Interviewer: An arginine, with two others close by, marks a largely helical site on our target, a STAS domain-containing protein from Streptomyces.

The target sequence is: MTVPPFDSHAVTYLGAARVTLVGELDLDTAPCVWKSVAACLAEQPKSLRLDLTDVCFCDCAGVNALLGARRSVLRAGVELVVEGIGPQLARLLDLIGASDILLEGHVAVATVPARLG

The starting design, a 94-residue minibinder, is: PREKNIAFLEDFLKQAFEADAKHPEDKDFLKRTIGFLQLLINILKAGEPENAKVFYKSTKAFKEMYKENRKKFEKYFPKEIVKGLEDFFKEVLN

Predicted complex (target, then binder):
Amino acid sequence: MTVPPFDSHAVTYLGAARVTLVGELDLDTAPCVWKSVAACLAEQPKSLRLDLTDVCFCDCAGVNALLGARRSVLRAGVELVVEGIGPQLARLLDLIGASDILLEGHVAVATVPARLG
Amino acid sequence: PREKNIAFLEDFLKQAFEADAKHPEDKDFLKRTIGFLQLLINILKAGEPENAKVFYKSTKAFKEMYKENRKKFEKYFPKEIVKGLEDFFKEVLN
């Protein structure tokens, strides 16, 4: 049996959205992330929680997907919480300087963006 | 500056995709290259100041990969791309 397939699951309850990612996050799976996030944002939630607990591998293309998703959430005026970052992803984030953006303590105060795309 | 770098990186990315389609024997190298290029392009297009640290450190990490794999870059990409990449590293990291 091989590596489990990637999955991206979205649930929204009482204005709180959760997107749970499972498996390997890379170039091939990035579109699934954006699709789940877009579906959540279409419901205009107050917040979106991105749960990475079961992400077992992530490369630079995967980080690009996470940064793109973050950008979309914040531009929509939605609070973002990223959780469950494992050691492999944490080391990659440190290497490429994305830790401050994606790890703990980054609470984006929603401001009115000049443009939503 | 920014638009020029985007145009260069996008041309590079197109050639990296073409090489990846033709050369499964080096797919790890080519997919790593594609990953760096996509990340840098999207940061430049977004133009957000909070990504400046990511841009700098990702460029630095890409330069280290380049130094470790110089022969493969020369194998898959024309001299103009390789020289352009070296110029890009100098521009960003200096």

How do they meet?

Designer: Mainly through the binder's second and third helices. That arginine is the target's R71, flanked by R70 and R75. Every structure and outcome here is computed, with nothing measured.

Interviewer: The first step is K31→R, in binder helix 2, where the lysine has no consistent target contact. What happens?

Designer: It scores above the start and becomes the running best. The arginine lies against the target's L27 and forms a salt bridge with its D28. Its longer reach and broad charged tip probably let it do both.

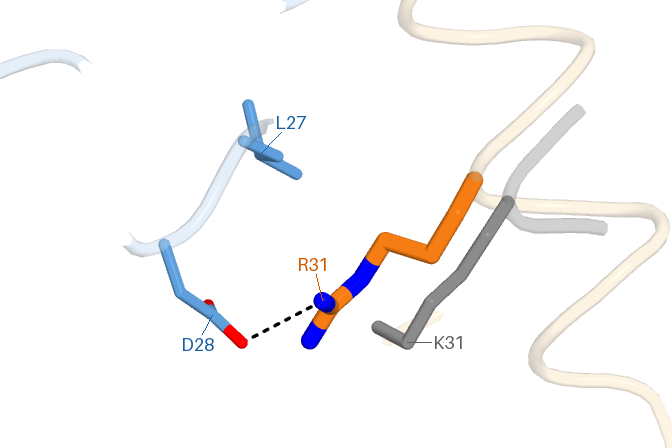
K31→R by target L27 and D28, with the old side chain gray, the new one orange and target residues blue. Each close-up shows one of several predicted models, with close polar atoms joined by dashes; the text counts only contacts that most of the models share.

Interviewer: L39, also in helix 2, rests against the target's N64. What about L39→G?

Designer: It is predicted to bind worse, so leucine stays. The binder adopts a different pose, with glycine only grazing the target's C60 and I96. Lost bulk and a more flexible helix could both contribute.

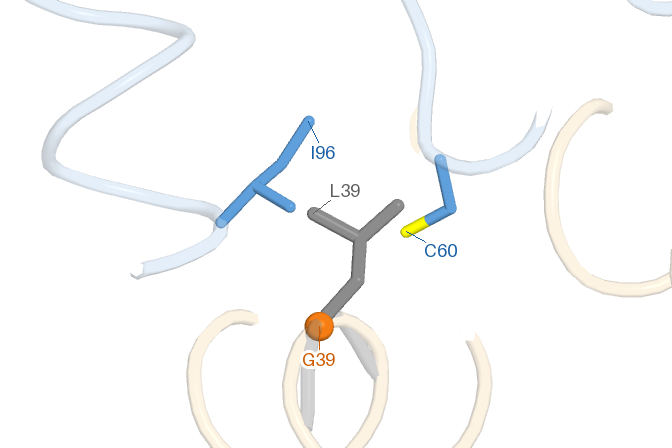
L39→G by target C60 and I96, with the old binder laid onto the new pose.

Interviewer: In helix 3, S58 just brushes the target's I96. How does S58→V fare?

Designer: It scores below the running best and is dropped. Valine does nestle against I96, but the binder's V54 loses the target's A98, and K57 loses its hydrogen bond to the target's D94 backbone. The branched side chain may displace its neighbours.

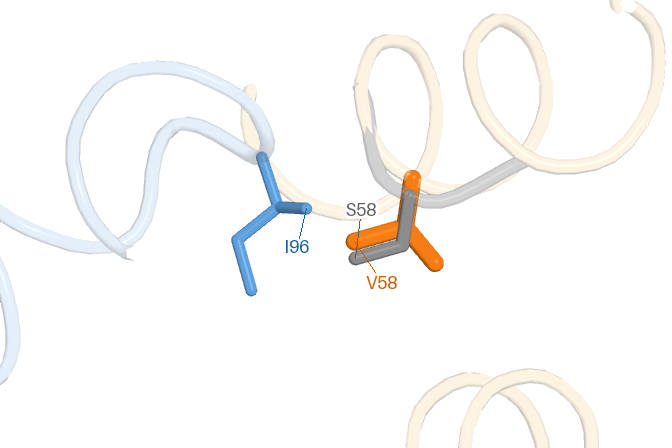
S58→V beside target I96.

Interviewer: E50, in the same helix, forms a salt bridge with the target's R70. What does E50→K do?

Designer: Predicted affinity is lower, and glutamate stays. Lysine puts a positive charge near R70. That repulsion likely outweighs gains elsewhere, where V54 meets the target's G97 and I101, and S58 hydrogen-bonds to the target's I96 backbone.

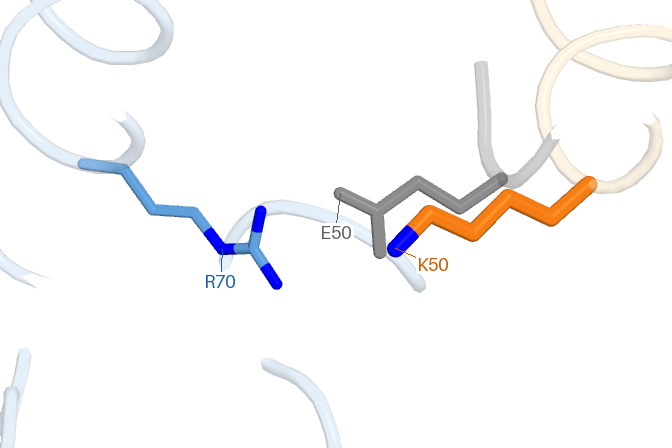
E50→K beside target R70.

Interviewer: K57, in helix 3, lies across the target's I96 and G97 and hydrogen-bonds to its D94 backbone. And K57→M?

Designer: That mutation is predicted to stabilize the complex and is carried forward. Methionine gives up the hydrogen bond but still covers I96 and G97. An uncharged chain may suit this nonpolar patch, though the contacts alone don't explain the gain.

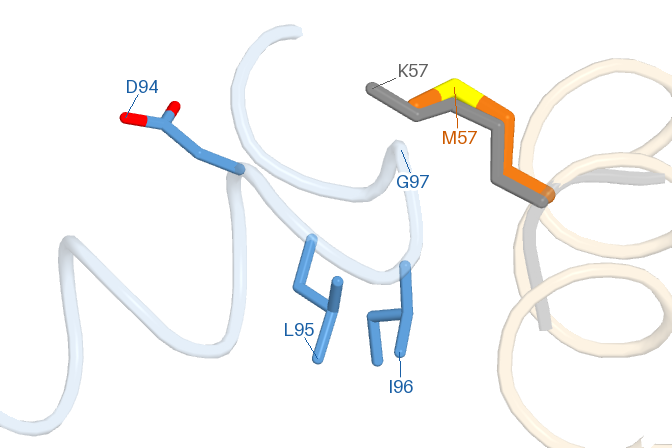
K57→M with target D94, L95, I96 and G97.

Interviewer: A46, in helix 2, sits against the target's R71. What comes of A46→G?

Designer: It is predicted to destabilize the complex, so alanine remains. Glycine hardly reaches R71. Alanine's methyl group probably supplies useful contact while also favoring the helix.

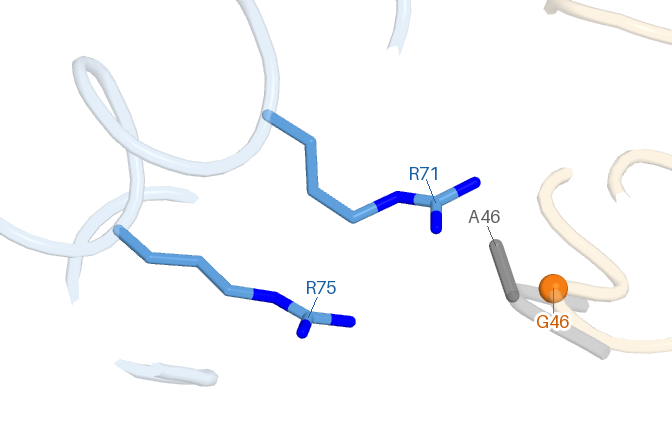
A46→G near target R71 and R75.

Interviewer: N51, in helix 3, only skims the target's R71 and I101. What about N51→E?

Designer: It scores far above the running best and takes its place. E51 forms a salt bridge with R71, while the binder's E48 gives up the one it had with that arginine. Position 51 seems better placed to offer R71 a negative charge.

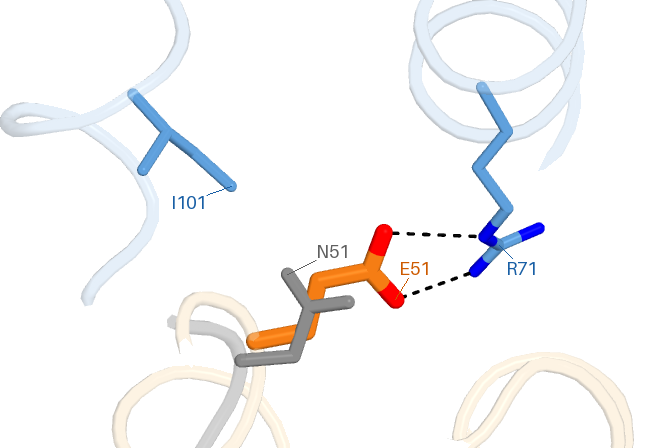
N51→E with target R71 and I101.

Interviewer: Back in helix 2, I34 leans on the target's L27. How does I34→S compare?

Designer: Predicted affinity is about the same, and isoleucine stays. Serine makes no lasting target contact, so this packing looks dispensable, perhaps because the binder's F17 and R31 also cover L27.

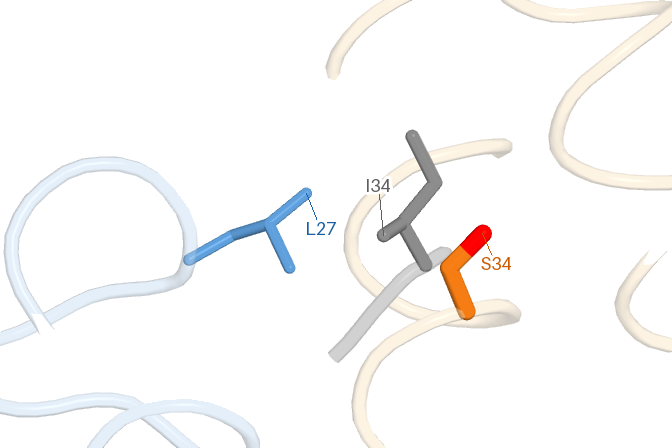
I34→S near target L27.

Interviewer: M57 covers the target's I96 and G97. What if M57→K restores the lysine?

Designer: It scores about level, so methionine is retained. Lysine keeps that packing and regains the hydrogen bond to the target's D94 backbone. Methionine's earlier advantage doesn't show with E51 present, suggesting that the preference depends on context.

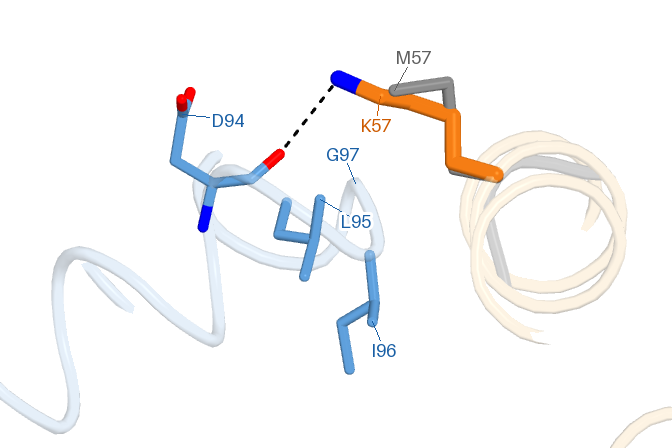
M57→K with target D94, L95, I96 and G97.

Interviewer: A61, further along helix 3, touches the target's L95. What does A61→Y change?

Designer: Predicted binding is essentially unchanged, and alanine stays. Tyrosine meets the same L95, so there seems to be room for a ring but little reward for it.

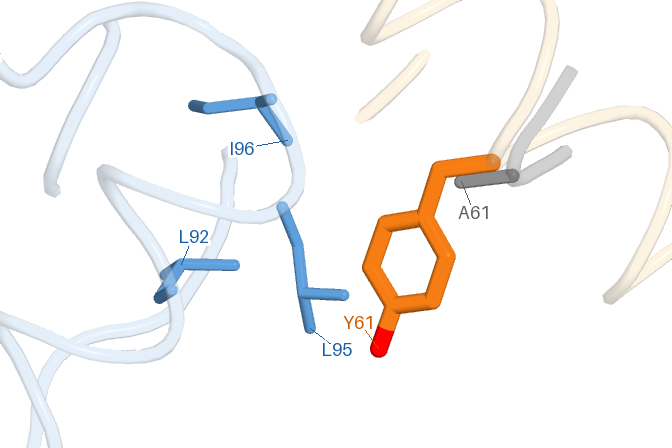
A61→Y near target L92, L95 and I96.

Interviewer: E51 pairs with the target's R71. How about E51→D?

Designer: It is predicted to bind worse and is set aside. Aspartate still forms the salt bridge, but it is one carbon shorter and may reach R71 with poorer geometry.

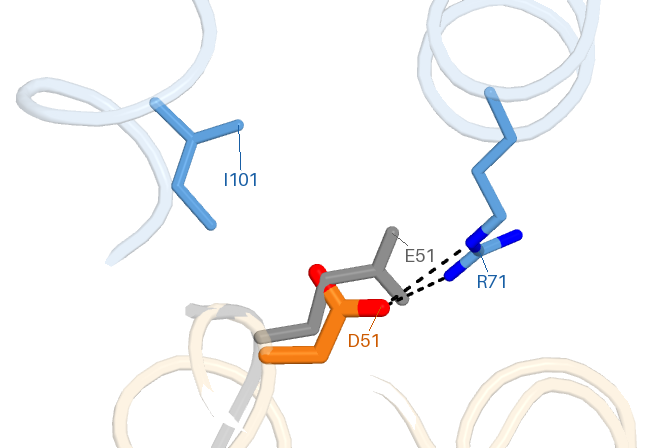
E51→D with target R71 and I101.

Interviewer: V54, in helix 3, rests on the target's A98. Where does V54→I land?

Designer: About even with the running best, which keeps valine. Isoleucine touches the target's L67 and I101 as well as A98. The contacts don't reveal why that wider packing earns nothing.

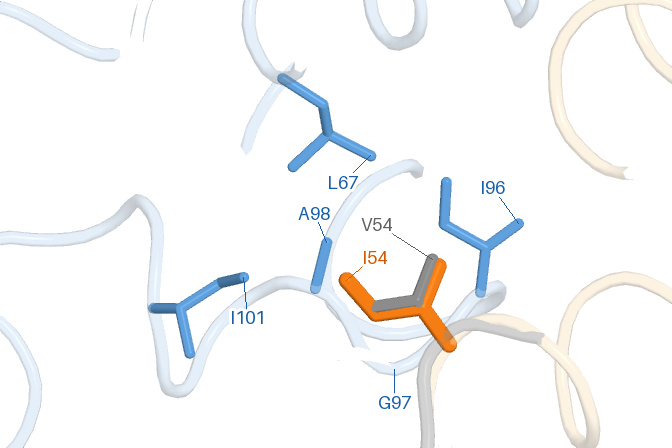
V54→I among target L67, I96, G97, A98 and I101.

Interviewer: F36, in helix 2, lies against the target's C60. And F36→M?

Designer: Predicted affinity is similar, and phenylalanine remains. Methionine also meets C60, although the binder's F17 loses the target's L27. A flexible nonpolar chain can apparently stand in for the ring.

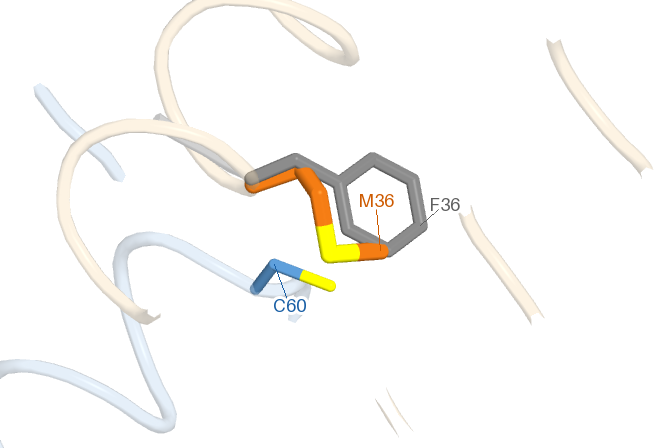
F36→M beside target C60.

Interviewer: E48, in the loop between these helices, has a salt bridge with the target's R75. What follows from E48→Q?

Designer: It scores about the same and isn't adopted. Glutamine finds no regular partner, and the binder's N42 stops packing against the target's N64. The bridge seems to add little, possibly because water competes for those charges.

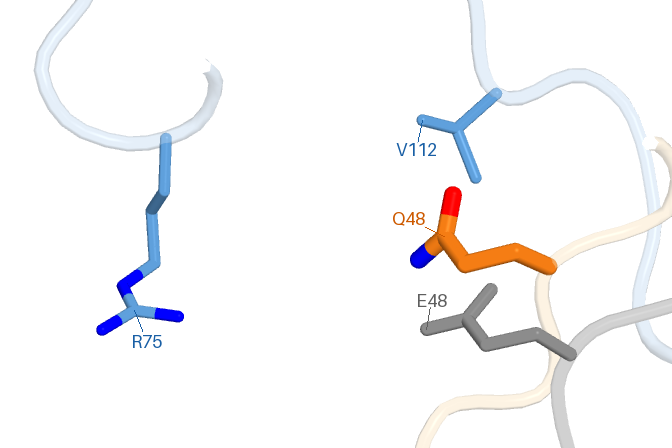
E48→Q with target R75 and V112.

Interviewer: Returning to E51 and its bridge to the target's R71, what does E51→Q do?

Designer: Predicted affinity is far lower, so glutamate stays. Glutamine settles against the target's I101, and the binder's E48 pairs with R71 again. Since glutamine is close to glutamate in size, the missing charge is the likely cause, and E48 appears a poor substitute.

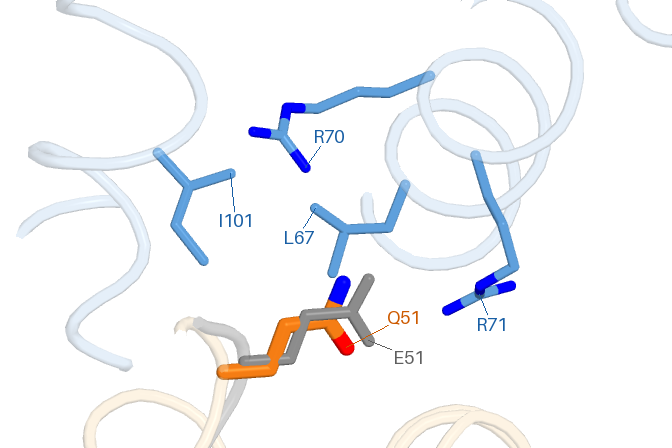
E51→Q among target L67, R70, R71 and I101.

Interviewer: G35, in helix 2, makes only glancing contact with the target's C60 and A61. How does the step G35→Q go?

Designer: It scores below the running best, so glycine is kept. Glutamine hydrogen-bonds to the target's D59 and presses against its D59 and A61, but the binder's F17 and R31 both lose their packing with the target's L27. The added bulk may wedge that region apart.

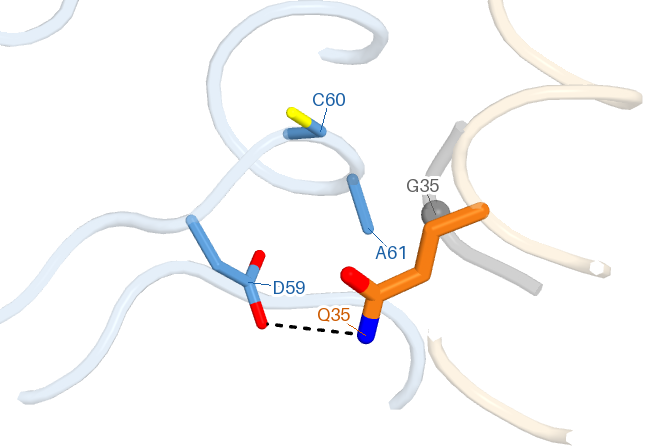
G35→Q with target D59, C60 and A61.

Interviewer: Which design is best overall?

Designer: The one carrying K31→R, N51→E and K57→M. It scores far above the start, and its interface is predicted with confidence.

Its sequence is: PREKNIAFLEDFLKQAFEADAKHPEDKDFLRRTIGFLQLLINILKAGEPEEAKVFYMSTKAFKEMYKENRKKFEKYFPKEIVKGLEDFFKEVLN

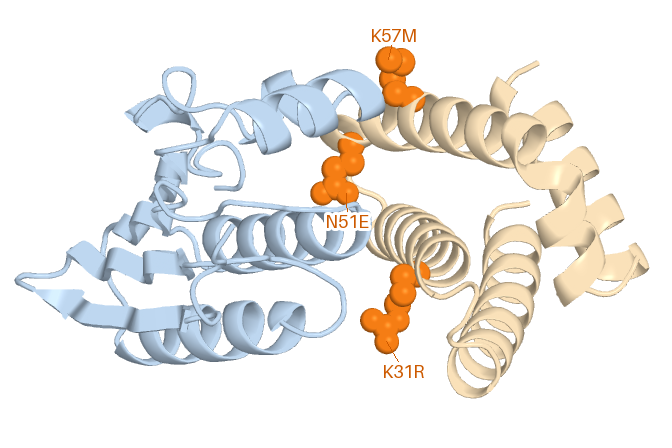
The whole final complex, with the target pale blue, the binder pale orange and the side chains from K31→R, N51→E and K57→M as orange spheres.

Interviewer: What does this target want from a binder?

Designer: Above all, the predictions favor glutamate at binder position 51, facing the target's R71, where both charge and length appear to count. They also favor E50 opposite the target's R70, and R31 beside the target's L27 and D28. In helix 2, they prefer leucine at 39 against the target's N64 and alanine at 46 against its R71.

Other binder positions look more forgiving: 36 accepts phenylalanine or methionine, 54 valine or isoleucine, 61 alanine or tyrosine, and 57 methionine or lysine once E51 is present. The contacts of I34 and E48 each seem expendable.

The predictions argue against a shorter or neutral side chain in place of E51, a positive charge at 50, and glycine at 39 or 46. They also favor keeping G35 and S58 small, since the larger residues tried there gain local contacts while losing others nearby.